Designing a minibinder for a PPC domain-containing protein

The starting design is a helical minibinder of 87 residues: GRRVVSDAAQDDLERRVAVLARRLRERVARGSALARERLDELERRADEYYRARDAGGADPDALYRAYKALRRHVTDVFLEIFIGEID

Its target is a PPC domain-containing protein from Synergistota: MRYSVTEDMAFVRLSDGEELHRSISAACEEYSLDSAIIVGGLGMAREIIFGWYTGKEYIRERFEGTFEVASLSGDVSMREGALYPHVHAVFNGMDHASLGGHVLKVVTFHNLEVFIRPLRSIRLNREFDGWMEAIVPEKR

In silico complex, binder last:
């Protein structure tokens, strides 16, 4: 993957076969970012795993194929002391049918471009709230 | 210089290594081959890190490299656990 990071923005370009969440985490870690906004993503995917949280566990559903990324956004926070990218996205196949939801894994097909905004004045930590690992925002 | 690893950063990483090792050992006990692979790598990188740390800053670049490699592995494996790739 290739990336460039400034005080205000980070751009991450994923190559074929690179994984979205790992790539975001690696870029954030390289620049010591613990909190960020995933502003958007554009490109193609060959494998998608969605998760549906039941209040107890994630129901996982896997799709393989060729997909365009129509919408992608999220946040980066700290969960149990580790970087955790939280992503929701919408994908379209060749027929333009939409698949969307909470994304646990995305494998890049040829190219995926991701724009990230560092959060310098707010820290995002996740803590269990009785139902989920929820963000606790904190002014720095 | 700029490649100095602070005591606080070292303490934080060492705590996370201990937590991750415990979680991986639980999964190894349940038969996870992937958890065994991740634990073996964790132990190798932790050994490299502790050797560099215990050298008392004799080679700050070696400590920095070992610290970063271990941190990278820890972050990646926690992610695999969070998203259910390691049972």
């Amino acid at each position: 993957m290739r990336y460039s990071v400034t005080e205000d923005m980070a751009f991450v370009r994923l190559s074929d076969g690179e994984e979205l969440h790992r790539s975001i985490s690696a870029a954030c870690e390289e620049y010591s970012l613990d909190s960020a906004i995933i502003v958007g993503g554009l490109g193609m995917a060959r494998e998608i795993i969605f998760g549906w949280y039941t209040g107890k566990e994630y129901i996982r559903e896997r799709f393989e194929g060729t997909f365009e990324v129509a919408s992608l956004s999220g946040d980066v926070s700290m969960r149990e002391g580790a970087l955790y990218p939280h992503v929701h996205a919408v994908f379209n196949g060749m027929d333009h049918a939409s698949l969307g939801g909470h994304v646990l894994k995305v494998v890049t097909f040829h190219n995926l471009e991701v724009f990230i905004r560092p959060l310098r004045s707010i820290r995002l930590n996740r803590e269990f709230d009785g139902w989920m690992e929820a963000i606790v925002p904190e002014k720095r | 210089g700029r490649r100095v690893v602070s005591d606080a950063a070292q303490d934080d990483l060492e705590r996370r290594v201990a937590v991750l090792a415990r979680r991986l050992r639980e999964r190894v006990a349940r038969g996870s081959a992937l958890a065994r692979e991740r634990l073996d790598e964790l132990e190798r990188r932790a050994d490299e890190y502790y050797r560099a740390r215990d050298a008392g800053g004799a080679d700050p670049d070696a400590l920095y490299r070992a610290y970063k490699a271990l941190r990278r592995h820890v972050t990646d494996v926690f992610l695999e656990i969070f998203i259910g790739e390691i049972d």

Every structure here, and every verdict on binding, comes from prediction rather than measurement.

The binder lays helix 3 against a target helix. Binder K68 pairs with target E30, binder R71 and R72 with target E29, and binder D76 and E80 with target R22, while binder L79 rests on target H21 and R22. Nearby, binder F78 and F82, along with R16 from helix 1, meet the target hairpin that turns at E80 and G81. Mutations always refer to the binder, and each mutant is compared with the parent sequence, the best design up to that point.

What happens when two aromatic residues of helix 3 become amides, in F78N/F82Q? The mutant is predicted to bind worse. N78 still touches target A82, but Q82 gives up the ring's contacts with target R79, E80 and A82, keeping Y84 and adding a hydrogen bond to the backbone of P85. That bond probably does not repay the lost packing.

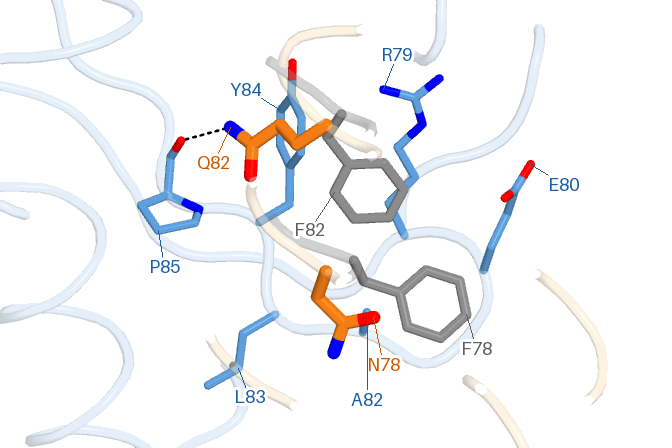
F82Q and F78N are shown near target R79, A82, Y84 and P85, with old side chains gray, new ones orange and target residues blue. These views use one predicted model apiece and draw its polar contacts as dashes; the text counts only contacts that most of the models share.

How does R16D/K68Y, spanning helices 1 and 3, fare? The predicted effect is strongly negative, and the binder cannot be placed reliably. R16 hydrogen-bonds to the backbone of target G81 in the parent sequence, and K68 forms a salt bridge with target E30. Removing positive charges near acidic patches may be the cause.

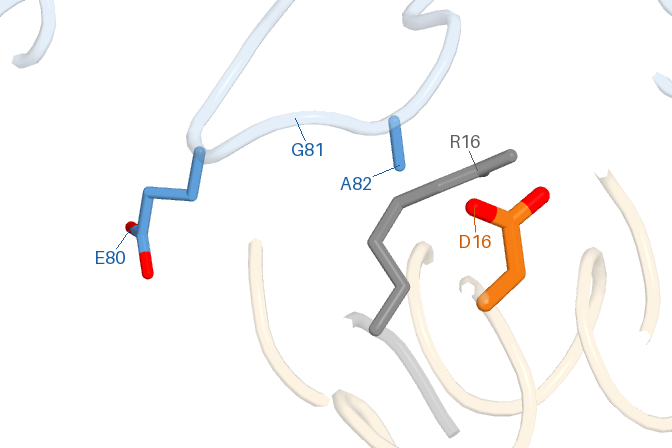
R16D is shown beside target E80, G81 and A82.

What about leucines in helix 3 and the loop after it, R72L/G84L? This is expected to be a much weaker binder, with no dependable bound arrangement. Leucine cannot reproduce the salt bridge from R72 to target E29, and the loop may need the flexibility of G84, which only grazes target R60. Either mutation could be responsible.

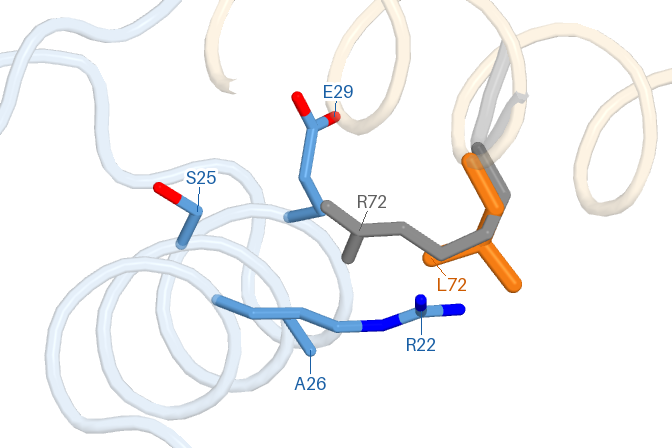
R72L is shown with target R22, S25, A26 and E29.

Suppose helix 1 loses a long side chain and helix 3 gains an acid, in R16A/F82E? The mutant is predicted to bind far better and becomes the parent sequence. The binder shifts, with A16 nestling against target G81 and A82, while binder D12 reaches target M78 and G81 and pairs with R123. E82 trades the ring's hairpin packing for a salt bridge to target R79, a backbone hydrogen bond to R60 and contact with L104. A closer helix 1 and the new charge pairs plausibly both contribute.

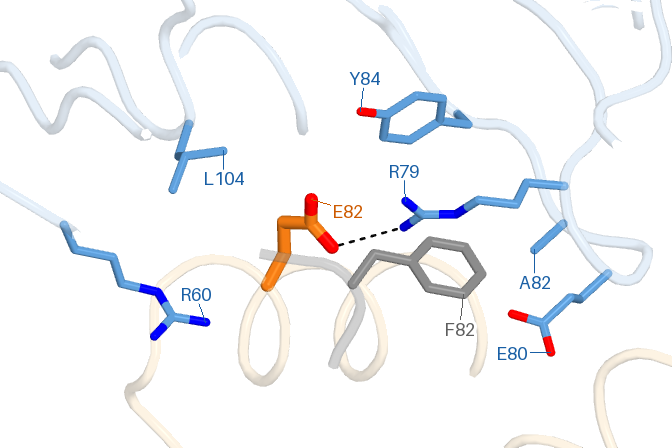
F82E is shown among target R60, R79, Y84 and L104.

Where does A16L/R72M/I83L, in helices 1 and 3, lead? It is predicted to bind far worse, and its position on the target is uncertain. Leucine may crowd the turn where A16 fits, methionine cannot pair with target E29, and L83 reshapes a side chain that lies on target L104 and K105. Their effects cannot be separated.

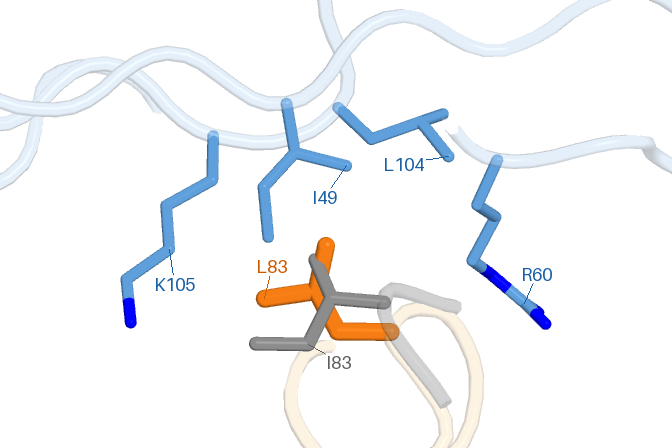
I83L is shown near target I49, R60, L104 and K105.

And R72D/L79F/E82Y, all on helix 3? The predicted effect is negative. F79 extends leucine's contacts to target E19 and K105, and Y82 touches target Y84 and hydrogen-bonds to H102. However, the salt bridge to target R79 disappears, and D72 faces target E29 with a like charge. The added aromatic contact apparently fails to offset the poorer electrostatics.

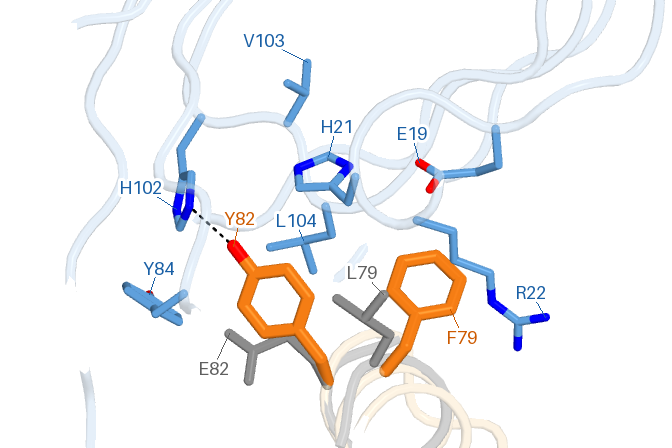
E82Y and L79F are shown with target E19, H21, R22, Y84 and H102.

What if an acid moves along helix 1, through A8E/D12Q? The mutant is expected to be a weaker binder. Position 8, previously without a steady partner, now pairs with target R123, though close to the acidic D34. Q12 keeps target M78 but loses G81 and R123, suggesting that the new acid cannot stand in for the old one.

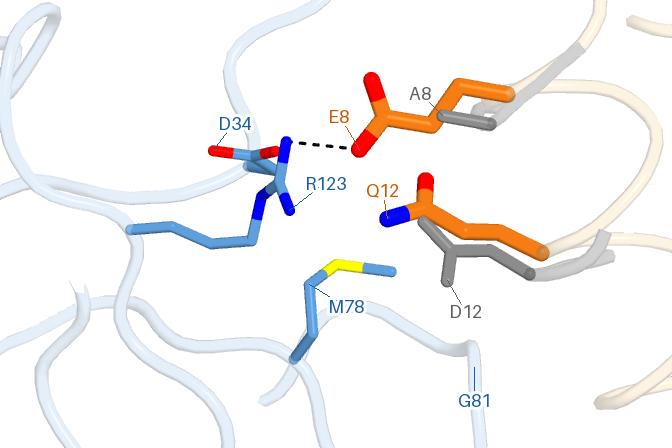
D12Q and A8E are shown beside target D34, M78, G81 and R123.

How does helix 3 respond to R71G/L79E? Predicted binding is far worse. Glycine gives up most of arginine's contact with target E29 and may destabilize the helix. E79 still meets target H21, but loses leucine's packing on R22 and sits near target E19, where repulsion is likely.

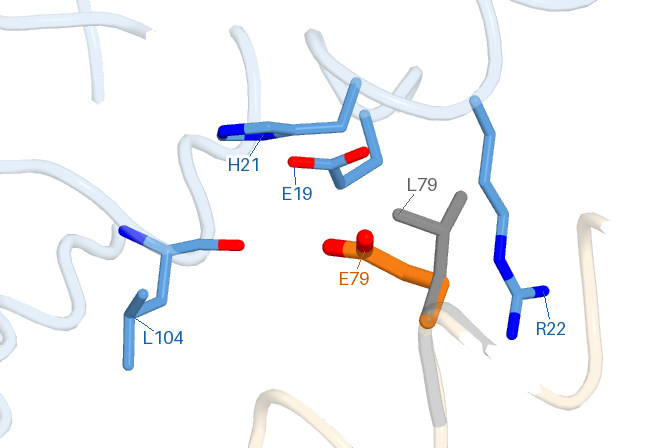
L79E is shown with target E19, H21, R22 and L104.

What follows from D12K/R72Q, in helices 1 and 3? The predicted effect is strongly negative. K12 finds target D34 but loses R123 and G81, while Q72 leaves target A26 and E29 and merely brushes R22. Although binder R71 takes up a salt bridge with target E29, the new pairs seem a poor exchange for the original fit.

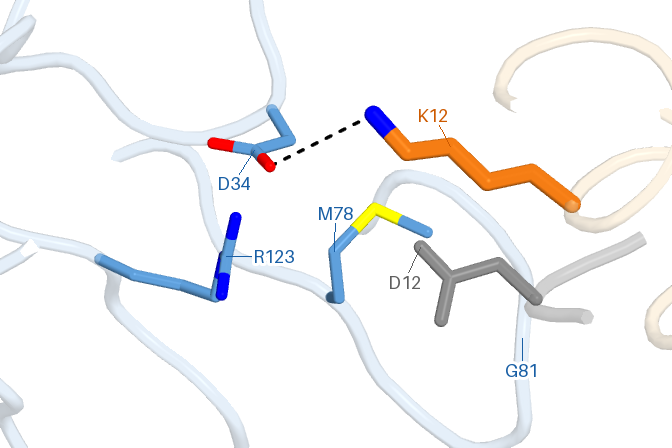
D12K is shown near target D34, M78, G81 and R123.

What does D76H/E80Q/G84P do to helix 3 and the following loop? It is expected to make a much weaker binder. H76 replaces the salt bridge to target R22 with a hydrogen bond, position 80 remains marginal, and P84 presses more closely on target R60 than glycine does. Losing negative charge near target R22, or stiffening the loop, could explain the drop.

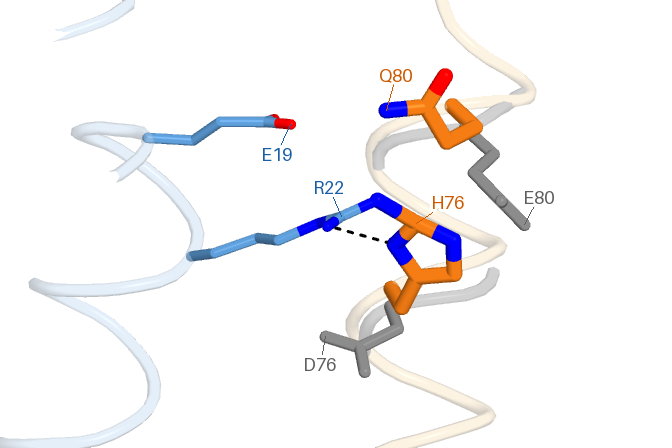
D76H and E80Q are shown with target E19 and R22.

How about A8E/V74S/I83S, joining an acid in helix 1 to serines in helix 3? The mutant is predicted to bind better, and all three mutations pass into the parent sequence. E8 pairs with target R123 and R140 despite nearby D34, this time with binder D12 retained. S74 loses a faint contact with target A82, and S83 gives up most of isoleucine's packing on target L104 and K105. Meanwhile, binder F78 gains target Y84 and binder E85 settles against target K105. The added salt bridges offer a plausible explanation, although the serines may also help neighbors adjust.

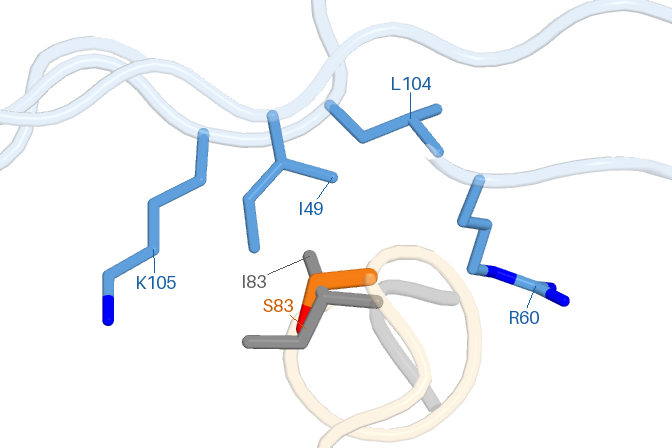
I83S is shown beside target I49, R60, L104 and K105.

What comes of R15M/E82V/S83P, in helices 1 and 3? The predicted effect is negative. M15 removes a positive charge near target R123 and touches target G81 as well as E80. But V82 loses both the salt bridge to target R79 and the backbone hydrogen bond to R60, which may outweigh that relief. P83, as lightly engaged as serine, may also distort the helix end.

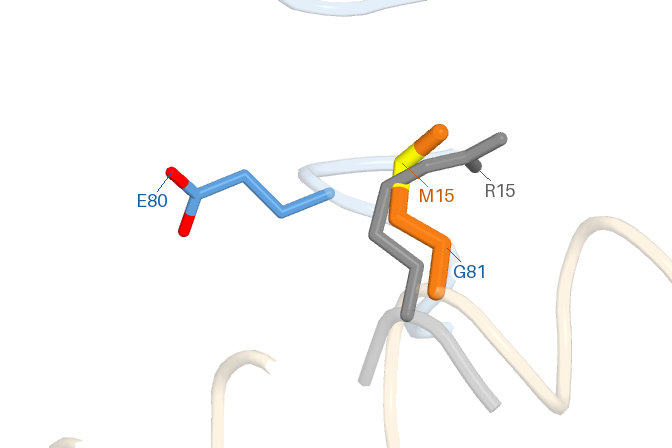
R15M is shown with target E80 and G81.

Does R2L/V19I/S83P, in the opening loop and helices 1 and 3, help or hurt? It is predicted to bind worse. L2 loses a glancing contact with target E30, I19 meets target E80 as valine does, and P83 gains packing on target I49 and L104. The cost may lie elsewhere, since binder K68 loses its pairing with target E30 and binder F78 leaves target A82.

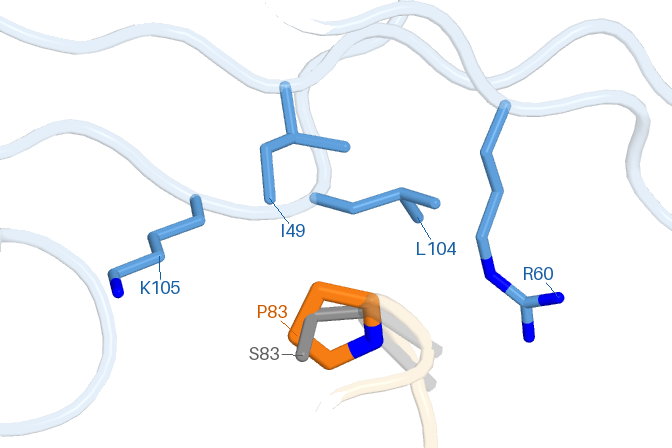
S83P is shown among target I49, R60, L104 and K105.

What about a little more bulk on helix 1, with A16V/V19I? This is expected to be a weaker binder. Both positions keep their packing partners, but the backbone hydrogen bond between position 16 and target E80 is gone. The larger side chains may hold the helix too far from the turn.

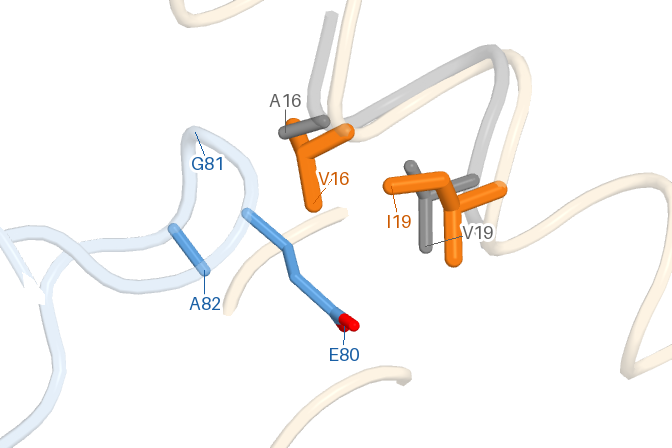
A16V and V19I are shown beside target E80, G81 and A82.

And if helix 3 takes R72Y/T75I? The predicted effect is positive, and this mutant becomes the parent sequence. R72 by now only skims target E29, whereas Y72 lies against both A26 and E29. I75 exchanges threonine's hydrogen bond to target E29 for packing on S25, and binder Y67 and K68 supply that glutamate with a hydrogen bond and a salt bridge. Together, the mutations seem to cover the target helix better while leaving its charge satisfied.

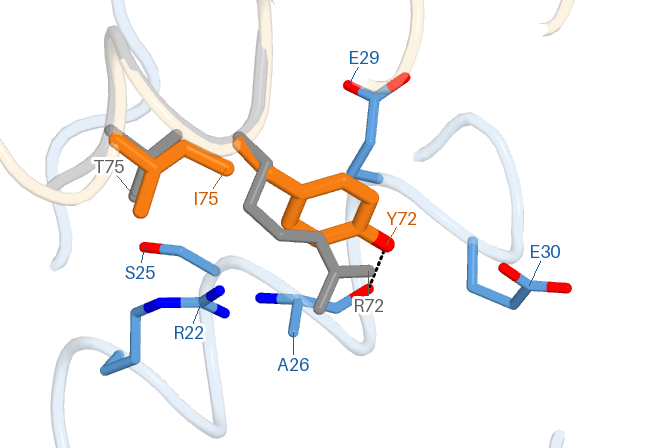
R72Y and T75I are shown with target S25, A26 and E29.

What happens with R15L/E85R, in helix 1 and the tail loop? The mutant is predicted to bind far worse, and no trustworthy complex emerges. In the parent sequence, R15 rests on target E80 and E85 pairs with target K105. Leucine removes a positive charge beside an acid, and arginine would face a lysine, so both mutations may spoil the charge match.

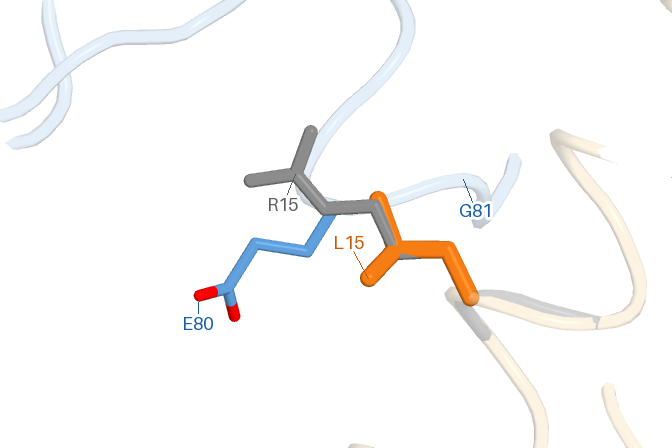
R15L is shown near target E80 and G81, with the mutant laid onto the pose of the parent sequence.

The best design overall carries A8E/R16A/R72Y/V74S/T75I/F82E/I83S and is predicted to bind far better than the start, with a confidently modelled interface: GRRVVSDEAQDDLERAVAVLARRLRERVARGSALARERLDELERRADEYYRARDAGGADPDALYRAYKALRYHSIDVFLEIESGEID

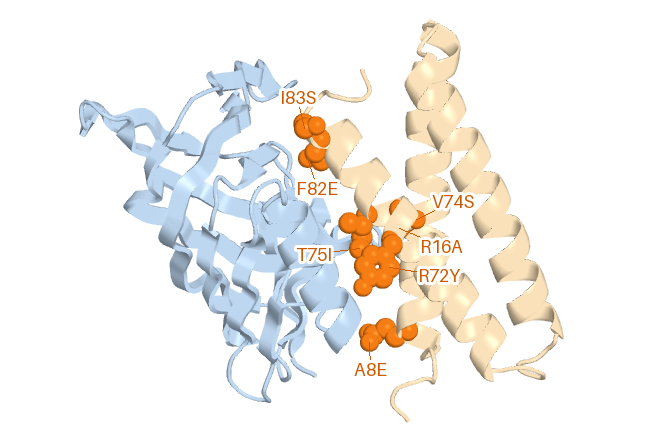
The final complex is shown with the target pale blue, the binder pale orange and side chains that differ from the start as orange spheres.

What, then, does this target want? Since the mutations come in groups, preferences at single positions remain inferences. On binder helix 1, the predictions favor acids at 8 and 12 facing the patch formed by target R123 and R140, and a small alanine at 16 against the hairpin turn. On helix 3, they favor Y72, I75 and L79 covering the target helix, F78 on the hairpin, and Y67, K68 and R71 as polar partners for target E29. They also favor binder acids at 76, 82 and 85, opposite target R22, R79 and K105 respectively, with serine at 83, whose backbone bonds to target R60. They argue against removing or reversing those acids, enlarging the alanine at 16, placing acids at 72 or 79, and putting proline at 83 or 84.